Our target is Rpo4, a subunit of the DNA-directed RNA polymerase of Thermoprotei archaea. The site is a largely helical surface with adjoining loops, mixing hydrophobic, polar and charged side chains.

Here is the target sequence: MSTELDAEILEEKHIPNPIAKELLEKVVRVLEISGYTPTMLIHKTLDYLRKYSKMSSDRANALDRELQAFNLKPETRIMIINICPETLDELRTLLVLEERIIETEEAEKILDIAKKYCFE

And here is our starting binder, a 124-residue nanobody: EVQLVESGGGLVRAGGSLRLSCAASLRTSSERIQNAGWFRQDPGKEREFVAAISWSSGRTSYPDSVKGRFTISKDNARNAVYLQMNNLKPEDTAVYYCAVVVLNRLSGSHSLYWGQGTQVTVSS

The two are predicted to dock like this:
């Protein structure tokens, strides 16, 4: 599988970092058991995912499900999970693609939920 | 890290126009801007959303208070975002901030950056 294809798959699936990390770790284990050496690009990508992933895959999936209740676009939910905003202003920069204005009370609820999974 | 440089603010009479610019200095070739926006803030108040643009789709978004008067645009080659502000009103007086979400395409990681702000003052 080419390195260009691997990068395109990650981008096209719009997967949060913690879930992409777990998936790539499983792929690497399967390749190694099967006698293949993972490519340098795969190792580099995994190193970045390990560095920047903010939570476990299970917590990322749970947060994603809770964020769906706010009717947020998938791209927005992924950015929230990857960035783990700490303030309302940070969250608002991630909500700029939403087709509606998310009022402060709703944004505060979203922020509180994100902080629970990101920092607790 | 990534630095954002805002310019174009100043003093203008009501009914006038200003064009704000925000240029991002990305760190590596694997980084790209995913979305950008403009926010504004009066002293002692919460930051207010003004405009947003998606880098990939070009989709834009505005609150009713500026719709039809303000236009966000981008320059992919320069990693720059602009805000054209027309028919300015005294209530548009604020410090304007750009914000940029950067995607690292190698890892899928996102990072958020804020500019330092530029003052816009609209006199009646």
């Amino acid at each position: 599988m080419s390195t260009e294809l691997d990068a395109e798959i990650l981008e096209e699936k719009h997967i949060p970092n913690p879930i992409a990390k777990e998936l790539l770790e499983k792929v690497v284990r399967v390749l190694e058991i099967s006698g293949y050496t993972p490519t340098m690009l795969i190792h580099k990508t995994l190193d970045y995912l390990r560095k920047y992933s903010k939570m476990s895959s299970d917590r990322a999936n749970a947060l994603d499900r809770e964020l769906q209740a706010f009717n947020l676009k998938p791209e927005t939910r992924i950015m929230i999970i990857n960035i783990c905003p700490e303030t309302l202003d940070e969250l608002r920069t991630l909500l700029v693609l939403e087709e509606r204005i998310i009022e402060t009370e709703e944004a505060e609820k979203i922020l509180d939920i994100a902080k629970k999974y990101c920092f607790e | 890290e990534v630095q954002l440089v805002e310019s174009g603010g100043g003093l203008v009479r009501a009914g006038g126009s200003l064009r704000l610019s925000c240029a991002a200095s990305l760190r590596t070739s694997s980084e790209r801007i995913q979305n950008a926006g403009w926010f504004r803030q009066d002293p002692g108040k919460e930051r207010e959303f003004v405009a947003a643009i998606s880098w990939s789709s070009g989709r834009t978004s505005y609150p009713d208070s500026v719709k039809g008067r303000f236009t966000i645009s981008k320059d992919n080659a320069r990693n720059a975002v602009y805000l054209q502000m027309n028919n300015l009103k005294p209530e548009d007086t604020a410090v304007y901030y750009c914000a940029v979400v950067v995607l690292n395409r190698l890892s899928g990681s996102h990072s958020l950056y804020w500019g330092q702000g530029t003052q816009v003052t609209v006199s009646s």

Residues are numbered sequentially along each chain, with no antibody scheme, and every mutation is in the binder. All the structures and binding effects you will hear about are computed, and would need confirming at the bench. The starting design is our first lead.

We begin with L106V and S109L, and the predicted affinity for the target falls. In the lead's CDR3, Leu106 rests against the target's Leu41, and Ser109 hydrogen-bonds to the target's Asn17. Valine has less reach, and leucine has no hydroxyl to offer. Either could matter, but the mutant has no reliable modelled placement to inspect.

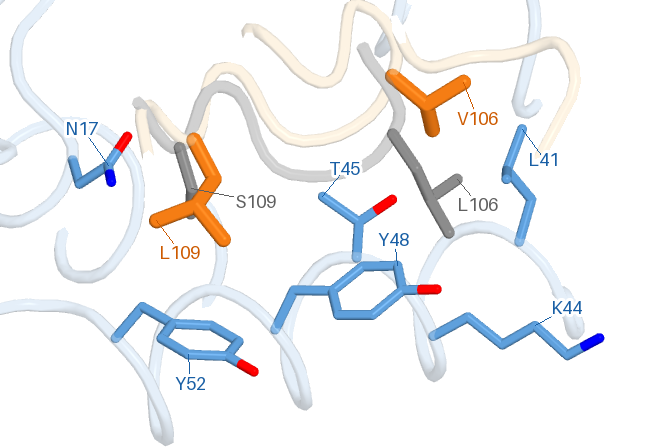
L106V and S109L near the target's Asn17, Leu41 and Tyr48, with old side chains gray, new ones orange and target residues blue. The close-ups each come from a single predicted structure, whose polar contacts are dashed; the text goes by what most predictions agree on, which may be fewer bonds.

Relative to the current lead, S54N, S61V and H110Y together seem to disfavor complex formation. Ser54 and Ser61 in CDR2 only graze the target, whereas His110 in CDR3 nestles against the target's Met79, Asn82 and Ile83 and hydrogen-bonds to Asn82. I suspect the larger tyrosine fits poorly there, though with three mutations and an uncertain structure, that is an inference.

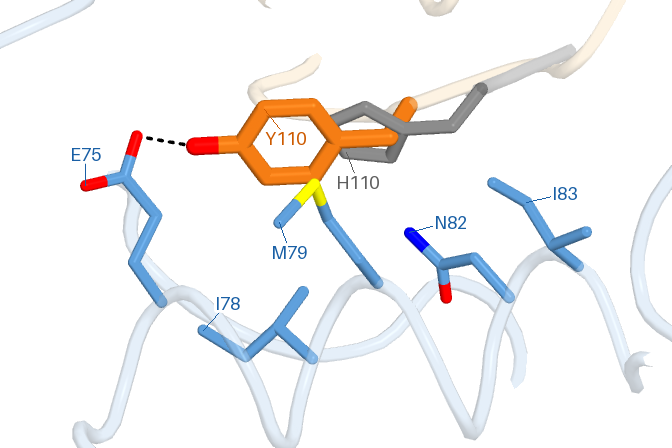
H110Y beside the target's Met79, Asn82 and Ile83.

Predicted binding after N35T and L106I is on par with that of the current lead, which we keep. Threonine preserves the hydrogen bond from CDR1 to the backbone of the target's Thr93, and touches its Leu97 as well as Val96. Isoleucine, like leucine, meets the target's Leu41. Similar chemistry appears to do a similar job.

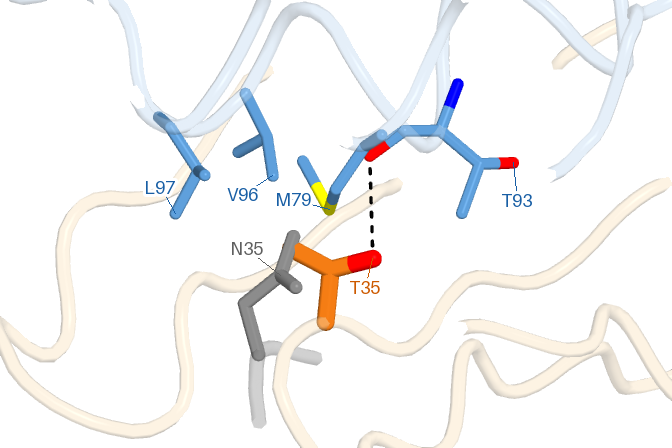
N35T among the target's Met79, Thr93, Val96 and Leu97.

As a result of R105G and S109T, predicted affinity is gained, and this mutant becomes the current lead. Position 105 has no lasting target contact before or after. Thr109 trades serine's hydrogen bond for contact with the target's Tyr52, while the backbone of the binder's Gly108 picks up a bond to the target's Asn17. The added methyl may suit that aromatic neighbor, or the new glycine may help the loop settle.

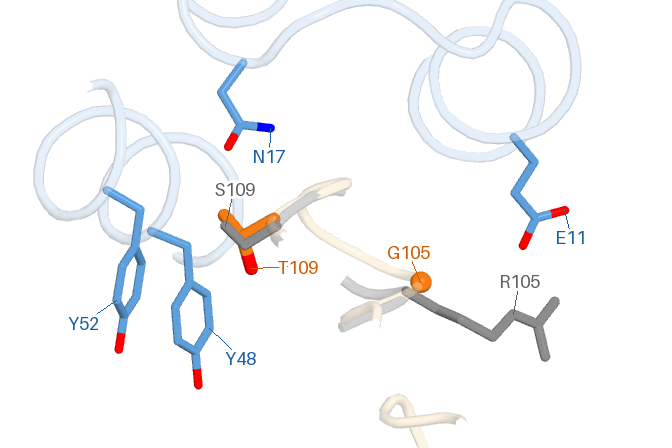
S109T and R105G, with the target's Asn17, Tyr48 and Tyr52.

The way I read the prediction, I33V with W55L is a gain for binding, so we carry both forward. Neither position, in CDR1 and CDR2 respectively, steadily touches the target in either design. Elsewhere, the binder's Arg27 gains a hydrogen bond to the target's Tyr52, but also approaches the like-charged Lys51. The contacts don't really explain this improvement.

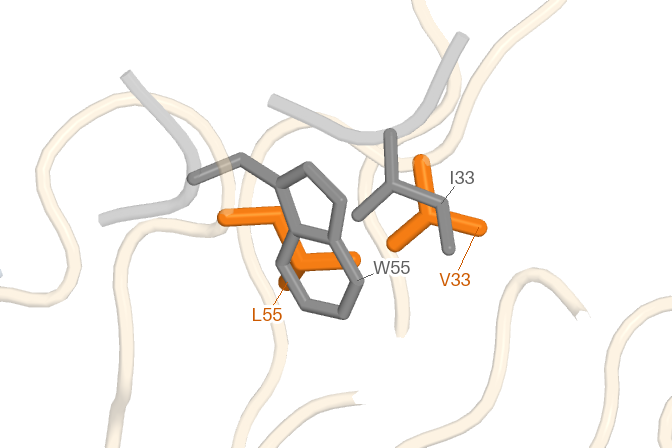
I33V and W55L, with no target residue close enough to be drawn.

With T109S, H110Y and S111P, the predicted affinity falls sharply, and no dependable complex emerges. In the current lead, Thr109 lies against the target's Asn17, Tyr48, Leu49 and Tyr52, and His110 keeps its bond to the target's Asn82. This mutant alters both, and proline constrains the backbone next door, where Ser111 only brushed the target. Any of these could unsettle CDR3.

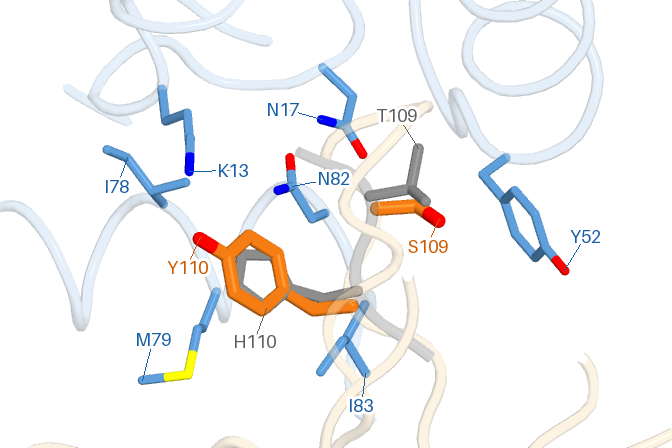
H110Y and T109S, laid onto the earlier design's pose, near the target's Asn17, Tyr52, Met79 and Asn82.

Compared with the current lead, I53P, T60I and S111T are predicted to disfavor complex formation. All three positions are marginal to the interface, and stay so. Yet the binder's Arg27 loses its bond to the target's Tyr52, and its Arg59 leaves the target's Leu97. The effect may be indirect, perhaps through proline reshaping CDR2.

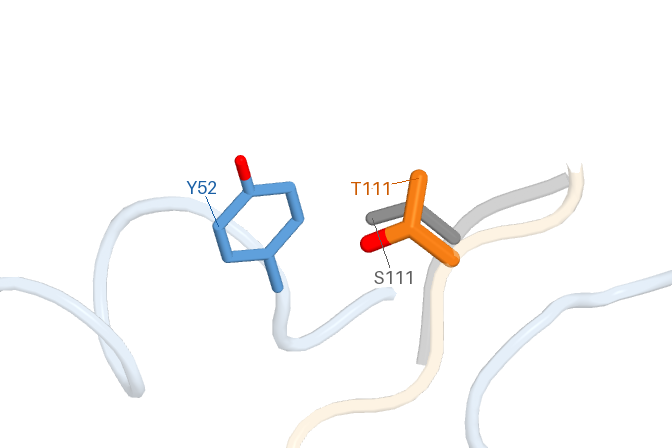
S111T beside the target's Tyr52.

Modelled binding after R59M and V101Y is far worse than that of the current lead. Arg59 in CDR2 hydrogen-bonds to the backbone of the target's Val96 and Glu98, which methionine's side chain cannot do. Val101 in CDR3 sits against the target's Ile83, where tyrosine may be too bulky. The mutant's position is unresolved, so I can't apportion the blame.

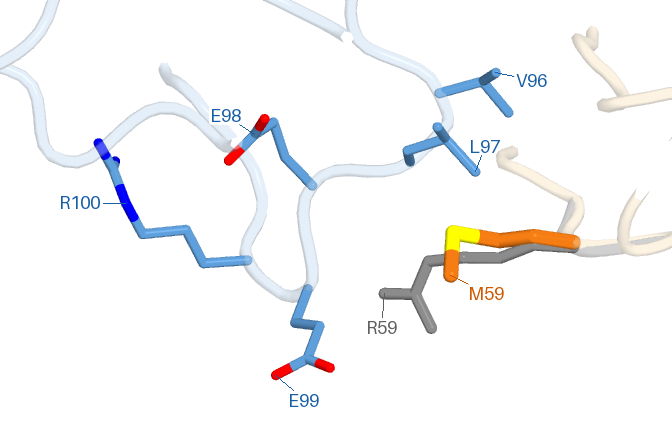
R59M, laid onto the earlier design's pose, alongside the target's Val96 through Arg100.

As a result of R59D, S107T and T109Y, a great deal of predicted affinity is lost, again without a trustworthy structure. Aspartate would put negative charge near the target's Glu98 and Glu99, where arginine made hydrogen bonds. Meanwhile, the binder's Ser107 and Thr109 both lie against the target's Tyr48, and both grow. Repulsion and crowding are each plausible.

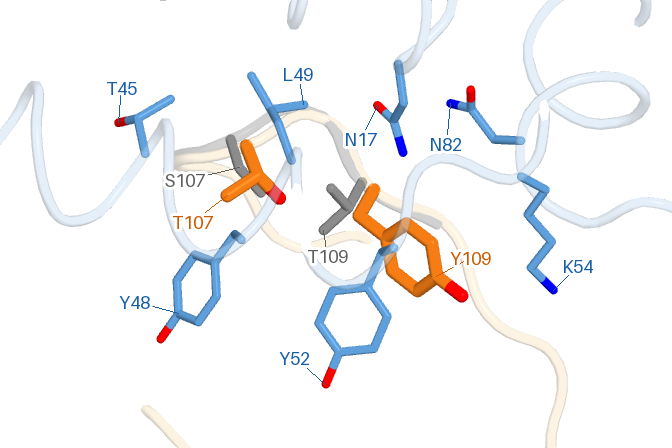
T109Y and S107T, with the target's Asn17, Thr45, Tyr48, Leu49 and Tyr52.

As I see it, R59K with T109E is a predicted loss for binding. Lysine still hydrogen-bonds to the target's backbone, now at Leu97 and Glu98, but gives up contact with Glu99. Glutamate retains only the target's Tyr52 from threonine's partners, and the binder's Gly108 loses its bond to the target's Asn17. A long, charged side chain may sit badly in that largely uncharged niche.

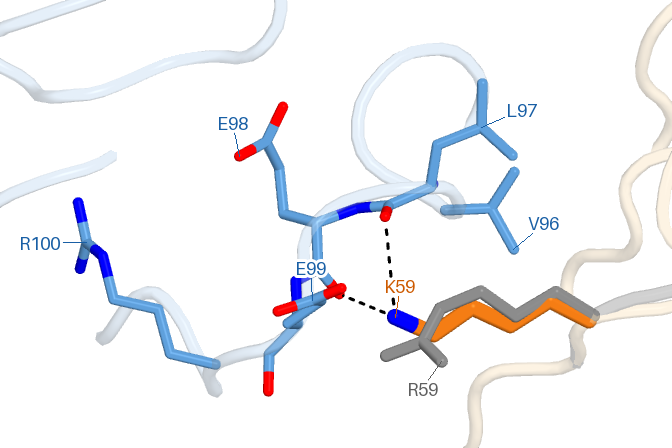
R59K alongside the target's Val96, Leu97, Glu98 and Glu99.

With E31D and Q34I in CDR1, the predicted affinity rises, and we have a new lead. Position 31 makes no sustained contact either way. Ile34 gives up glutamine's hydrogen bond to the target's Glu75 and just skims its Met79. Elsewhere, the binder's Ser111 settles against the target's Tyr52, and its Arg27 is no longer close to the target's Lys51. That relief may help, but other contacts disappear, so the explanation is incomplete.

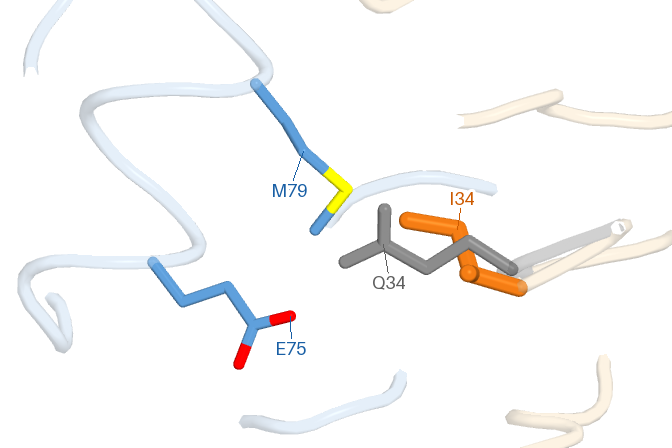
Q34I near the target's Glu75 and Met79.

Relative to the current lead, N35W and N104G seem to strongly disfavor complex formation, leaving no convincing binding arrangement. The binder's Asn35 hydrogen-bonds to the backbone of the target's Thr93, a close approach that threonine managed but tryptophan may be too big for. Asn104 has only a glancing contact with the target's Tyr48, though glycine there could loosen CDR3.

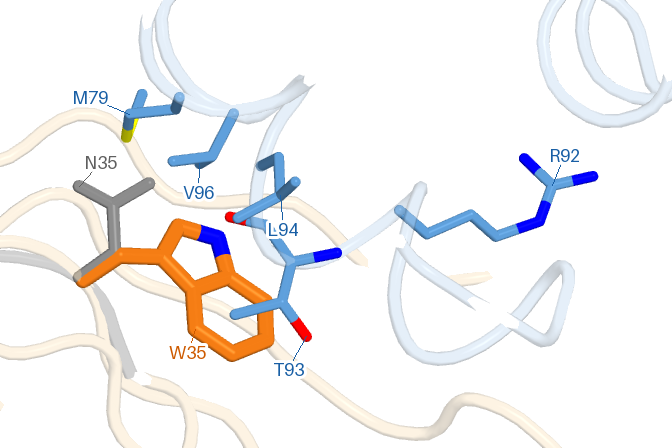
N35W, laid onto the earlier design's pose, near the target's Met79, Thr93, Leu94 and Val96.

Predicted binding after S107R and S111T is much worse than that of the current lead. Arginine still touches the target's Tyr48, but Thr111 meets its Tyr52 only lightly. The binder's Leu106 also loses the target's Leu41, and its Thr109 loses the target's Asn17. Perhaps the long cation, near the target's Lys44, displaces the loop, although S111T has now appeared in two weaker mutants.

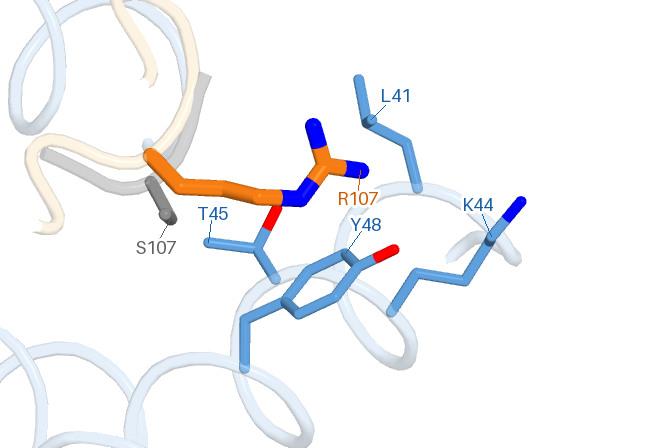
S107R with the target's Leu41, Lys44, Thr45 and Tyr48.

As a result of I53W and T109A, predicted affinity is lost by a wide margin. Tryptophan, like isoleucine, scarcely reaches the target's Val96. Alanine keeps the target's Tyr52 but lets go of Asn17, Tyr48 and Leu49. It probably underfills the niche, though the extra bulk at the binder's position 53 could also contribute.

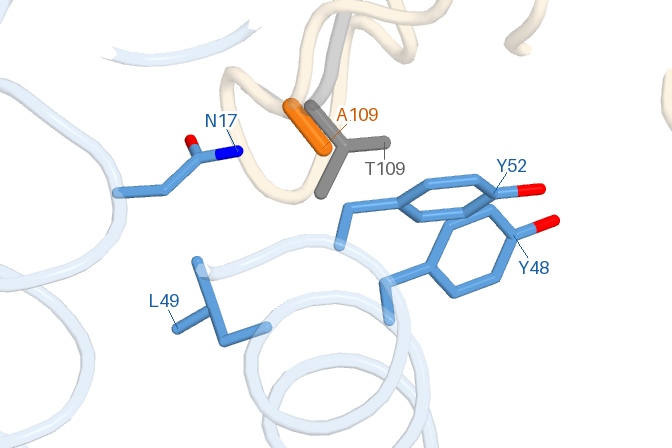
T109A facing the target's Asn17, Tyr48, Leu49 and Tyr52.

To my eye, S57N, R59Y and L106M are a predicted gain for binding, and this mutant takes the lead. Where Ser57 hardly met the target, asparagine hydrogen-bonds to the backbone of its Leu97 and to Glu99. Tyr59 covers the target's Val96 as well as Glu99, which arginine already touched. Flexible Met106 extends beyond the target's Leu41 to Lys44 and Tyr48. Each adds contact, so the credit stays with the group.

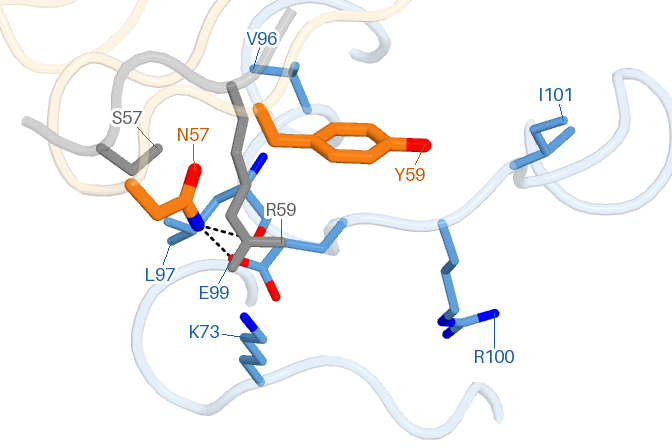
R59Y and S57N near the target's Val96, Leu97 and Glu99.

With I53F and Y59R, the predicted affinity falls steeply. Phenylalanine remains at the fringe of the target's Val96. The restored arginine keeps the target's Glu99 but loses Val96, and the binder's Asn57 loses its hold on Glu99. This suggests that tyrosine supports its neighbor, although I53F, another large ring at position 53, may share responsibility.

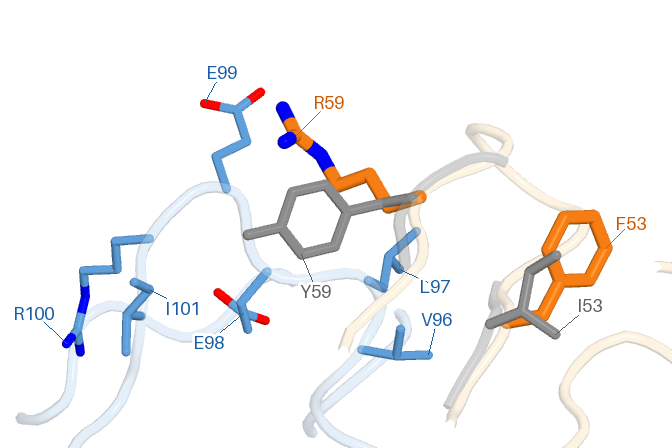
Y59R and I53F, with the target's Val96, Leu97 and Glu99.

Our best design therefore carries E31D, I33V, Q34I, W55L, S57N, R59Y, R105G, L106M and S109T. It is predicted to bind far better than the starting nanobody, with a confidently modelled interface.

Here is its sequence: EVQLVESGGGLVRAGGSLRLSCAASLRTSSDRVINAGWFRQDPGKEREFVAAISLSNGYTSYPDSVKGRFTISKDNARNAVYLQMNNLKPEDTAVYYCAVVVLNGMSGTHSLYWGQGTQVTVSS

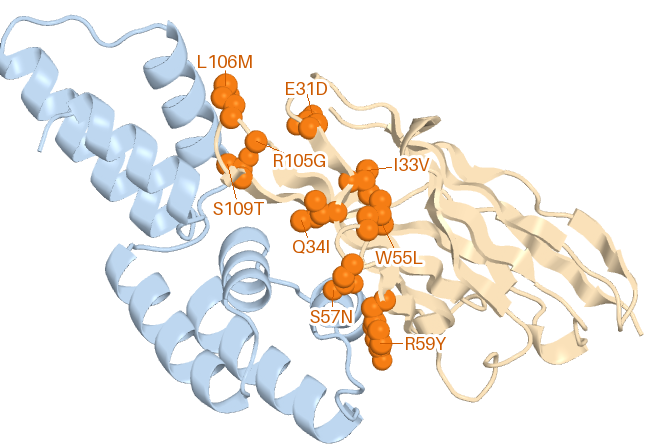
The whole final complex, with the target pale blue, the binder pale orange and side chains that differ from the start as orange spheres.

So what does this target want? Remembering that the mutations came in groups, the predictions favor a closely fitted CDR3. That means a flexible hydrophobic methionine at 106 for the target's Leu41, Lys44 and Tyr48, a small serine at 107, and a glycine at 108 whose backbone bonds to the target's Asn17. They favor a compact threonine at 109 against the target's Tyr48, Leu49 and Tyr52, and histidine at 110 bonding to its Asn82. The binder's Val101 and Leu112 supply aliphatic cover for the target's Ile83.

Across the rest of the site, they favor a small polar residue at binder position 35 for the target's backbone at Thr93, and asparagine at 57 with tyrosine at 59 for its Val96 to Glu99 stretch. They lean against large aromatics at binder positions 35, 53, 101 and 110, proline at 53 or 111, arginine at 107, aspartate at 59, and swapping Thr109 for anything much smaller, larger or charged.